Engineer: The target is arabinogalactan endo-beta-1,4-galactanase (ganB) from Cellvibrio japonicus.

Target sequence: NTGVADNTPFYVGADLSYVNEMESCGATYRDQGKKVDPFQLFADKGADLVRVRLWHNATWTKYSDLKDVSKTLKRAKNAGMKTLLDFHYSDTWTDPEKQFIPKAWAHITDTKELAKALYDYTTDTLASLDQQQLLPNLVQVGNETNIEILQAEDTLVHGIPNWQRNATLLNSGVNAVRDYSKKTGKPIQVVLHIAQPENALWWFKQAKENGVIDYDVIGLSYYPQWSEYSLPQLPDAIAELQNTYHKPVMIVETAYPWTLHNFDQAGNVLGEKAVQPEFPASPRGQLTYLLTLTQLVKSAGGMGVIYWEPAWVSTRCRTLWGKGSHWENASFFDATRKNNALPAFLFFKADYQASAQAE

Starting nanobody, numbered sequentially: EVQLVESGGGLVQPGGSLTLSCAASGFTVKNQMLAWYRQAPGKKRELVAGIYTGGKTYYMDSVKGRFTISRDNAKNSVYLQMNSLRAEDTAVYYCAKETYSRYGYDTFQHWGQGTLVTVSS

Backbone model:
């Protein structure tokens, strides 16, 4: 390494948090008409990073707990892919509007006590995974933490977070990862994750001003429907973040519909509003969106692109919101052809060009 | 409790102007995604204009250059300035708070009761 800059790999990955559940619900995945193991399929198609969400103790499901996450991490590592563990720090999904404290911590009102619960949970989780040789390569301390993390369910903050509290909690999670990595000598990169570039520009400024600085990667969700940055404008936001904070940007979530058809009773999240003029809702349009996005991210000096839940296919299973999938039209599997692989898989092996260096 | 109350609708001649207002309560309009929709008789509700969390605006093609969405954080309100009105703009106009979510329940939208705009000579 002497005299040579350490090159961060460019990741092309997938969030595969639903695969175990979908298979238990009877789903099969196919490529060229033949049944395949989805983890091996993603790896064979060129994916190099698997993201998986972890809920604290979601009693309404038996998935996304540590047991299920361990299985996903094992399948990813056995197929040769690196892993990113996405702590939600909640008993359910977290997003820009929902950051609910796990039920087990709901009684804790003191910030320092809550920070300790967060620290201990993060440490214990990493230790448990390490004992199984499943320590992730990257860890997200929170998911889409656009507002205050660990909010009481009946108290919502619709605006500027209490940054003294927020920073204490965020740093507690970061420190848990750093301390574990130092103790064991095993490197783990820390990701902080904000939905949409425009929100990240404000949030990371606030984070820095409040002492949240010890992380490695700026993680962004990018969904064109919900961002004021069009795809051609995205590189400007990436450049501003990287130049200001000296951290690489990775797109940790994106998706695009391959059809506007609904194949089950569950309404699809990505409908007509998600469609961009340049990319029809078709198998080719889905691929072209991903190729374009990934090239723009690479040209901007970004760290990678992760597609969200390309394997959440329609099954007979129920979620909290009904039977089926709200995402089958955004998956990489064709519901009309027994979940046969779609052209979008080509995005993993495409030859993406780095930006030409100014001389 | 999230509430949105539209006002400012009425009868106007082609080529005229109206300003629609939407007063919000139960949340702060700052840093929120907000939009105006309309529903003409016998048609589906359609997006007219929106404003992103960072303040950038967008419009359906047929209203670009004629309509302007804005928000006033101090008054916790959203506005739609409608100029050069046409008969085809006749509709009930709704203010909406857009909710970002992809986790298997809908993108939450909170709606007002609407305000009728009639463009007629």
């Amino acid at each position: 390494n002497t005299g040579v800059a350490d090159n961060t790999p460019f990741y092309v990955g997938a969030d595969l948090s639903y695969v175990n559940e979908m298979e238990s619900c009877g789903a099969t995945y196919r490529d060229q008409g033949k049944k395949v193991d989805p983890f091996q399929l993603f790896a064979d198609k060129g994916a190099d990073l698997v993201r998986v969400r972890l809920w604290h103790n979601a009693t309404w499901t038996k998935y996304s707990d540590l047991k299920d996450v361990s299985k996903t991490l094992k399948r990813a590592k056995n197929a040769g892919m690196k892993t990113l563990l996405d702590f939600h720090y909640s008993d359910t999904w977290t997003d820009p509007e929902k950051q609910f404290i796990p039920k087990a911590w709901a009684h804790i009102t003191d910030t320092k006590e809550l920070a300790k619960a967060l620290y201990d949970y993060t440490t214990d989780t990493l230790a448990s995974l390490d004992q199984q040789q499943l320590l992730p390569n990257l860890v997200q301390v929170g998911n889409e933490t656009n507002i205050e993390i660990l909010q009481a369910e009946d108290t919502l903050v619709h605006g500027i977070p209490n940054w003294q509290r927020n920073a204490t909690l965020l740093n507690s999670g970061v420190n848990a990862v750093r301390d574990y990595s130092k103790k064991t000598g095993k490197p783990i990169q820390v990701v902080l994750h904000i939905a949409q570039p425009e929100n990240a520009l404000w949030w990371f400024k606030q984070a820095k001003e409040n002492g949240v600085i010890d992380y490695d990667v700026i993680g962004l969700s990018y969904y064109p429907q919900w961002s004021e940055y069009s795809l051609p404008q995205l590189p400007d936001a990436i450049a501003e973040l990287q130049n200001t904070y000296h951290k690489p940007v990775m797109i940790v979530e994106t998706a695009y519909p391959w059809t506007l058809h609904n194949f089950d009773q569950a309404g699809n999240v990505l409908g007509e509003k998600a469609v961009q003029p340049e990319f029809p809702a078709s198998p080719r349009g889905q691929l072209t969106y991903l190729l374009t996005l990934t090239q723009l991210v690479k040209s901007a000096g970004g760290m990678g692109v992760i597609y969200w839940e390309p394997a959440w296919v329609s099954t007979r299973c129920r979620t909290l919101w009904g039977k089926g999938s709200h995402w089958e039209n955004a998956s990489f599997f064709d519901a009309t052809r027994k979940n046969n692989a779609l052209p979008a898989f080509l995005f993993f092996k495409a030859d993406y060009q780095a930006s030409a260096q100014a001389e | 409790e999230v509430q949105l109350v539209e006002s400012g609708g009425g009868l106007v001649q082609p080529g005229g102007s109206l300003t629609l207002s939407c007063a919000a309560s139960g949340f702060t309009v700052k840093n929120q995604m907000l939009a105006w929709y309309r529903q003409a008789p016998g048609k589906k509700r359609e997006l007219v204009a929106g404003i992103y969390t960072g303040g950038k605006t967008y419009y359906m093609d047929s209203v670009k250059g004629r309509f302007t969405i804005s928000r006033d954080n101090a008054k916790n309100s959203v506005y739609l300035q409608m100029n050069s009105l046409r008969a085809e703009d006749t509709a009930v106009y709704y203010c909406a708070k857009e909710t970002y979510s992809r986790y298997g329940y809908d993108t939450f939208q909170h709606w007002g009761q609407g305000t009728l705009v009639t463009v007629s000579s």

Analyst: All structures and outcomes here are computed predictions, not measurements, and real binding may differ.

Engineer: What does Q32T/Y52H/R102L do, with one edit in each of the binder's CDRs?

Analyst: It underperforms the start in silico. Neither design can be placed reliably on the target, so contacts offer no explanation. The start remains the current lead.

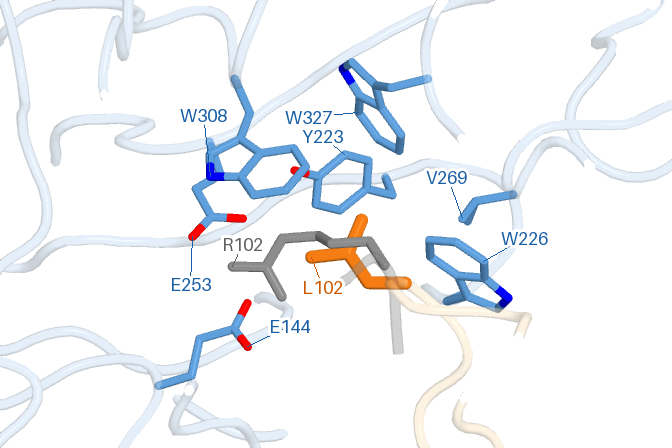
R102L near target Y223, W226 and E253, with the old side chain gray, the new one orange and target residues blue. In every panel, a dashed line is a polar contact in that particular model; some don't hold up in repeat predictions, and the text doesn't count them.

Engineer: And N31Q/T53R/K56G, in CDR1 and CDR2?

Analyst: The calculation disfavors it. The binder's placement is still too uncertain to interpret, and the start stays.

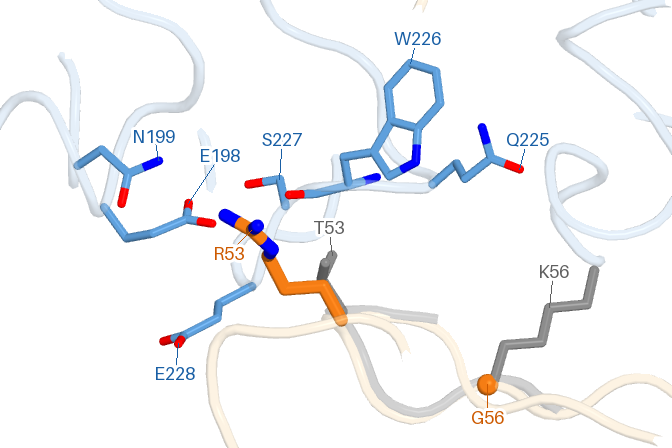
T53R/K56G near target N199, S227 and E228, with the old binder overlaid on the new pose.

Engineer: What about N31A/M33L/Y105L, in CDR1 and CDR3?

Analyst: The modelled interaction is about unchanged. This mutant also lacks a dependable binding mode, and its edits are dropped.

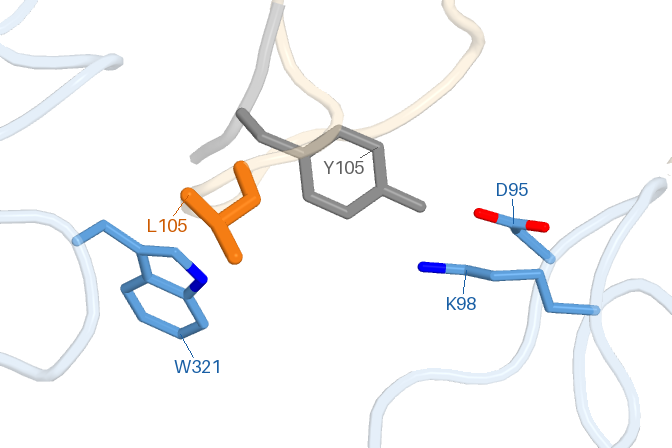
Y105L near target D95, K98 and W321.

Engineer: How does K30D/N31H/M33W fare, all within CDR1?

Analyst: It outperforms the start in silico and becomes the current lead. The binder now has a defined position: its H31 rests against target W202, its W33 meets target W226, and its D30 just grazes target I160. Aromatic rings offer broad surfaces to tryptophans, which may help seat the loop, but no edit can be credited separately.

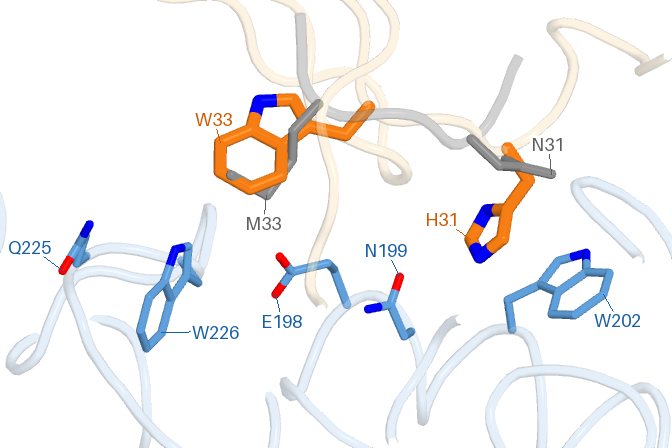
N31H/M33W near target N199, W202 and W226.

Engineer: From that lead, what does D30K/R102Q do?

Analyst: The modelled interaction gets much weaker, so the lead is retained. In the lead, R102 of CDR3 forms salt bridges with target E144 and E253 and lies against Y223, W226 and V269. The mutant has no reliable placement. Neutral glutamine cannot keep those bridges, a plausible cause, though the charge reversal at binder position 30 may contribute.

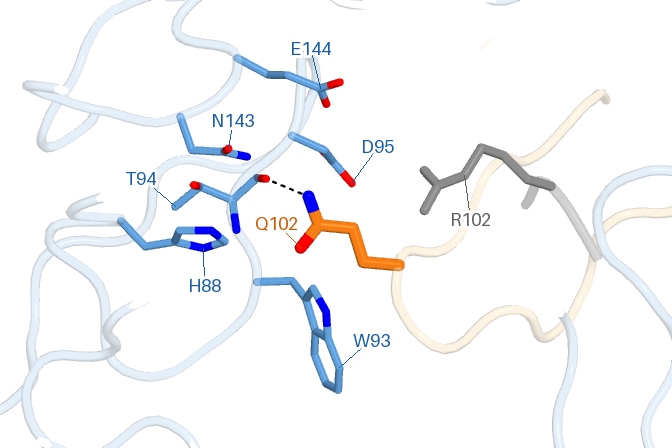
R102Q near target W93, D95 and E144, with the old binder overlaid on the new pose.

Engineer: What about T53S alone, in CDR2?

Analyst: It is strongly favored by the calculation and is carried forward. Serine keeps threonine's hydrogen bond to target N199. Elsewhere, binder Y100 gains packing against target E198, and binder F108 against target E97. Removing a methyl group may let the loops settle better, although the contact at position 53 does not itself explain so large a gain.

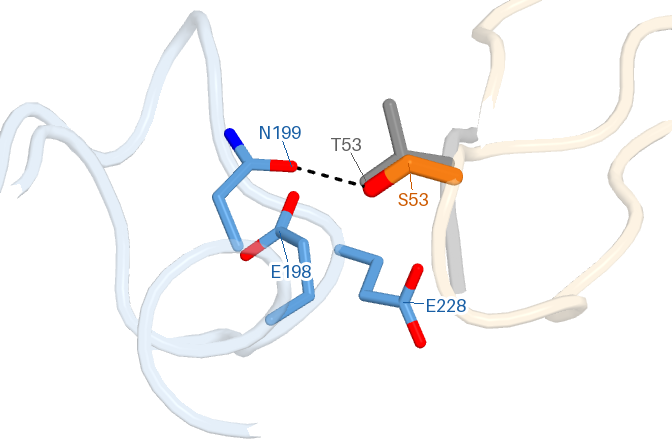
T53S near target E198, N199 and E228.

Engineer: How does R102L/F108W, in CDR3, compare?

Analyst: It underperforms the current lead by a wide margin in silico and is set aside. Binder L102 still touches target Y223 and W226 and adds W308 and W327, but the salt bridge to E253 is gone. Binder W108 meets target K98, where phenylalanine covers both E97 and K98.

The binder also shifts. Its E1, G26 and F27 gain backbone hydrogen bonds with target residues 157 to 159, while its T99 and Y100 lose hydrogen bonds to target E97 and E198. The added contacts apparently do not compensate, and either edit could be responsible.

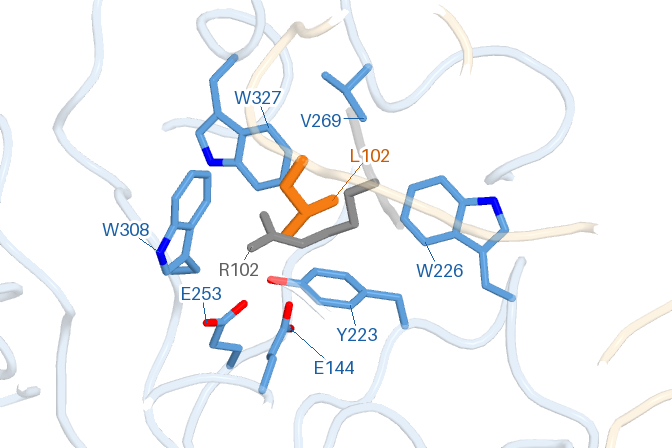
R102L near target Y223, W226, E253, W308 and W327.

Engineer: And F108N by itself?

Analyst: The calculation strongly disfavors it, so F108 stays. Asparagine only brushes target E97, giving up the ring's packing against E97 and K98. Binder T99 and Y100 again lose their hydrogen bonds, despite new contacts such as binder T28 with target I160. A ring at 108 may brace CDR3 against the hydrocarbon portions of the target's E97 and K98, which a small polar side chain would do poorly.

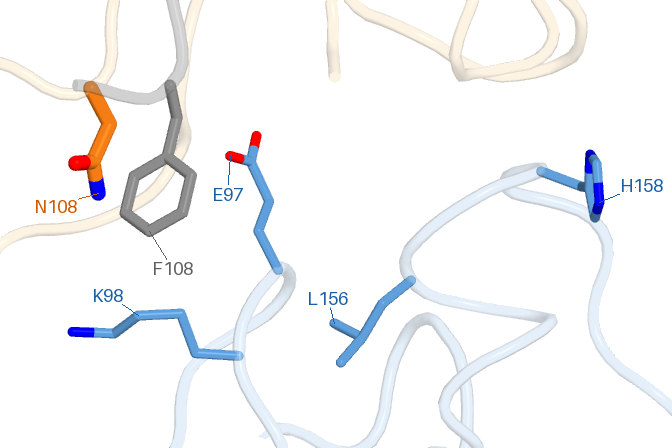
F108N near target E97, K98 and H158.

Engineer: What happens with K97R/F108Y, also in CDR3?

Analyst: The modelled interaction gets stronger, making this mutant the current lead. Binder R97 keeps lysine's salt bridge to target E97 and adds packing against target H158. Binder Y108 preserves the contacts with target E97 and K98, and binder Y103 gains packing against target H326. Arginine's flat guanidinium group may suit the histidine ring, while tyrosine stays close to phenylalanine in shape. Their separate contributions are unknown.

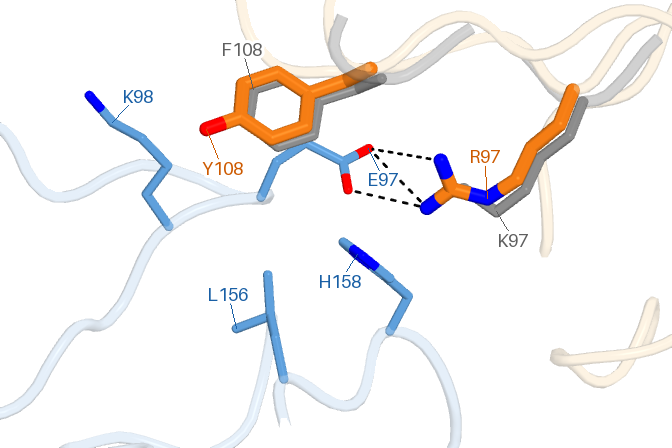
K97R/F108Y near target E97, K98 and H158.

Engineer: What does H31Y/R97K do, across CDR1 and CDR3?

Analyst: It underperforms heavily in silico, leaving the lead unchanged. The lead sets H31 against target W202 and R97 against target E97 and H158, whereas the mutant cannot be placed with confidence. Tyrosine may be too bulky beside W202, or lysine may give up useful packing. Earlier leads hold a defined position with K97, so lysine is tolerated in some backgrounds.

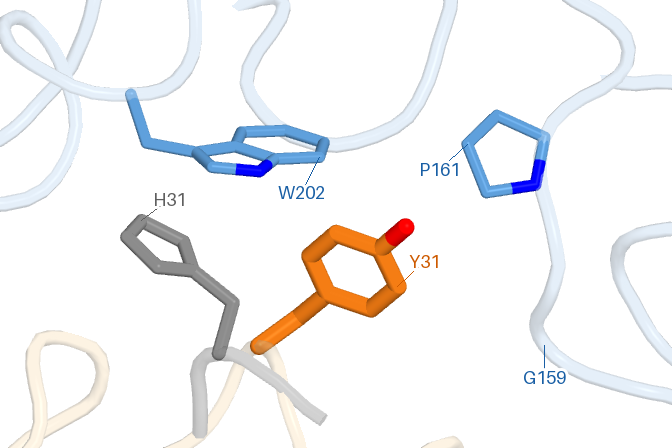
H31Y near target G159, P161 and W202, with the old binder overlaid on the new pose.

Engineer: And Y103E, in CDR3?

Analyst: The modelled interaction gets weaker, and Y103 is kept. The tyrosine lies against target V269, W321 and H326 and hydrogen bonds to H326. Glutamate instead touches target W93 and W321, makes a backbone hydrogen bond with W321 and forms a salt bridge with K98, but sits near the like-charged D95. Binder K56, T99 and Y100 also lose hydrogen bonds, though Y100 finds another with target E144. Repulsion and lost ring packing probably outweigh the gains.

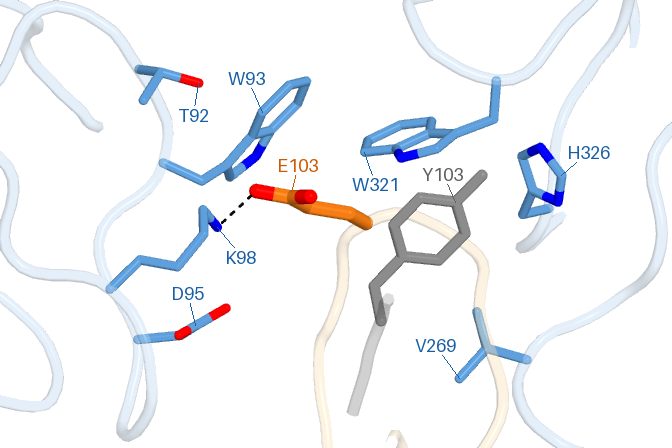
Y103E near target D95, K98, V269, W321 and H326.

Engineer: How about H31W/K56N/R102H, spanning all three CDRs?

Analyst: It is sharply disfavored by the calculation, and the lead stands. No trustworthy binding mode emerges. In the lead, K56 hydrogen bonds to target Q233 and the backbone of E228, R102 pairs with target E144 and E253, and H31 meets target W202. Shorter, largely neutral side chains at 56 and 102 may miss their partners, and tryptophan may crowd position 31, but these effects cannot be separated.

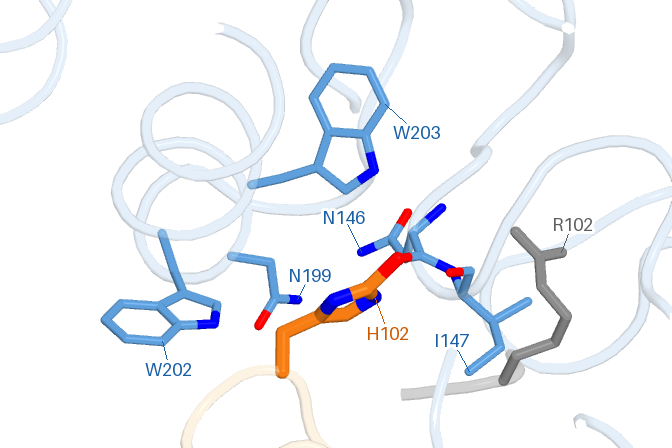
R102H near target N146, N199 and W202, with the old binder overlaid on the new pose.

Engineer: What does G54E do, in CDR2?

Analyst: The modelled interaction becomes far weaker, so glycine stays. Its backbone hydrogen bonds to target E228, and with glutamate the binder's placement becomes uncertain. An acid here could repel E228, or the loop may need glycine's small size and flexibility.

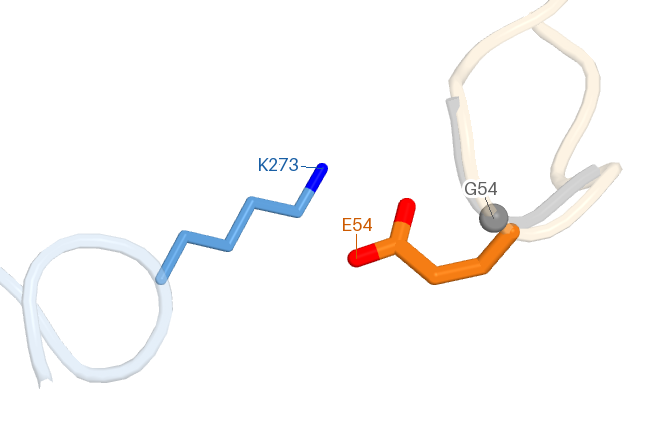
G54E near target K273, with the old binder overlaid on the new pose.

Engineer: And K56T/R97K, in CDR2 and CDR3?

Analyst: This mutant greatly underperforms in silico and is not kept. It has no dependable position on the target. Threonine is probably too short to reach target E228 and Q233 as K56 does, and lysine at 97 may forfeit the contact with target H158. Both mutants carrying R97K fare poorly, but neither isolates it.

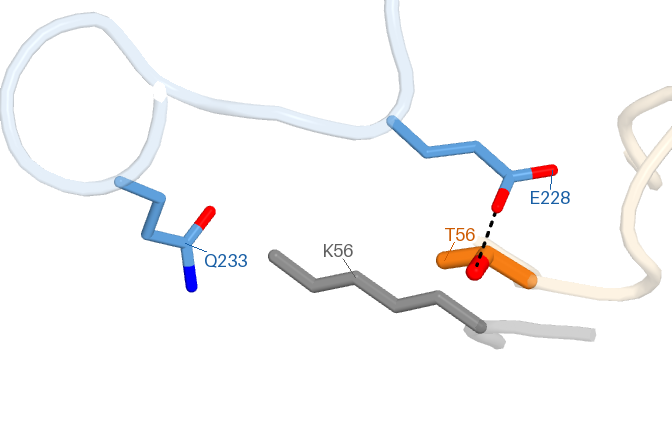
K56T near target E228 and Q233.

Engineer: Which design is best overall?

Analyst: The current lead, carrying K30D/N31H/M33W/T53S/K97R/F108Y, far outperforms the start in silico and has a confidently predicted interface.

Its sequence: EVQLVESGGGLVQPGGSLTLSCAASGFTVDHQWLAWYRQAPGKKRELVAGIYSGGKTYYMDSVKGRFTISRDNAKNSVYLQMNSLRAEDTAVYYCARETYSRYGYDTYQHWGQGTLVTVSS

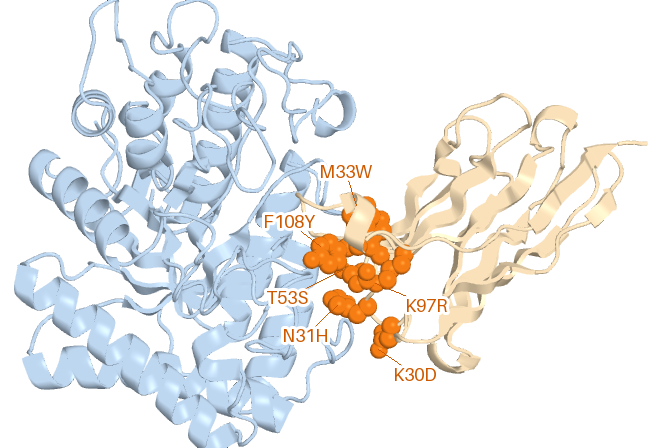
The whole final complex, with the target pale blue, the binder pale orange and side chains that differ from the start as orange spheres.

Engineer: What does this target want from a binder?

Analyst: The predictions favor positive charges and hydrogen bond donors facing the site's acids, with rings against its aromatic residues. CDR3 carries much of the interface. Its R102 pairs with target E144 and E253, its R97 and T99 engage target E97, and its S101 hydrogen bonds to target D95. Its tyrosines supply packing: Y100 around target P96 and E198, Y103 against target V269, W321 and H326, and Y108 over target E97 and K98, where phenylalanine also fits.

In CDR1, the favored design places H31 and W33 against target W202 and W226. In CDR2, it has a small hydroxyl side chain at 53 for target N199, glycine at 54, and a long lysine at 56 reaching target E228 and Q233.

Single edits argue against glutamate at binder positions 54 and 103, both near target acids, and against a small polar residue at 108. Replacing binder H31, K56, R97 or R102 is also disfavored by the calculation, though that evidence comes only from combined edits.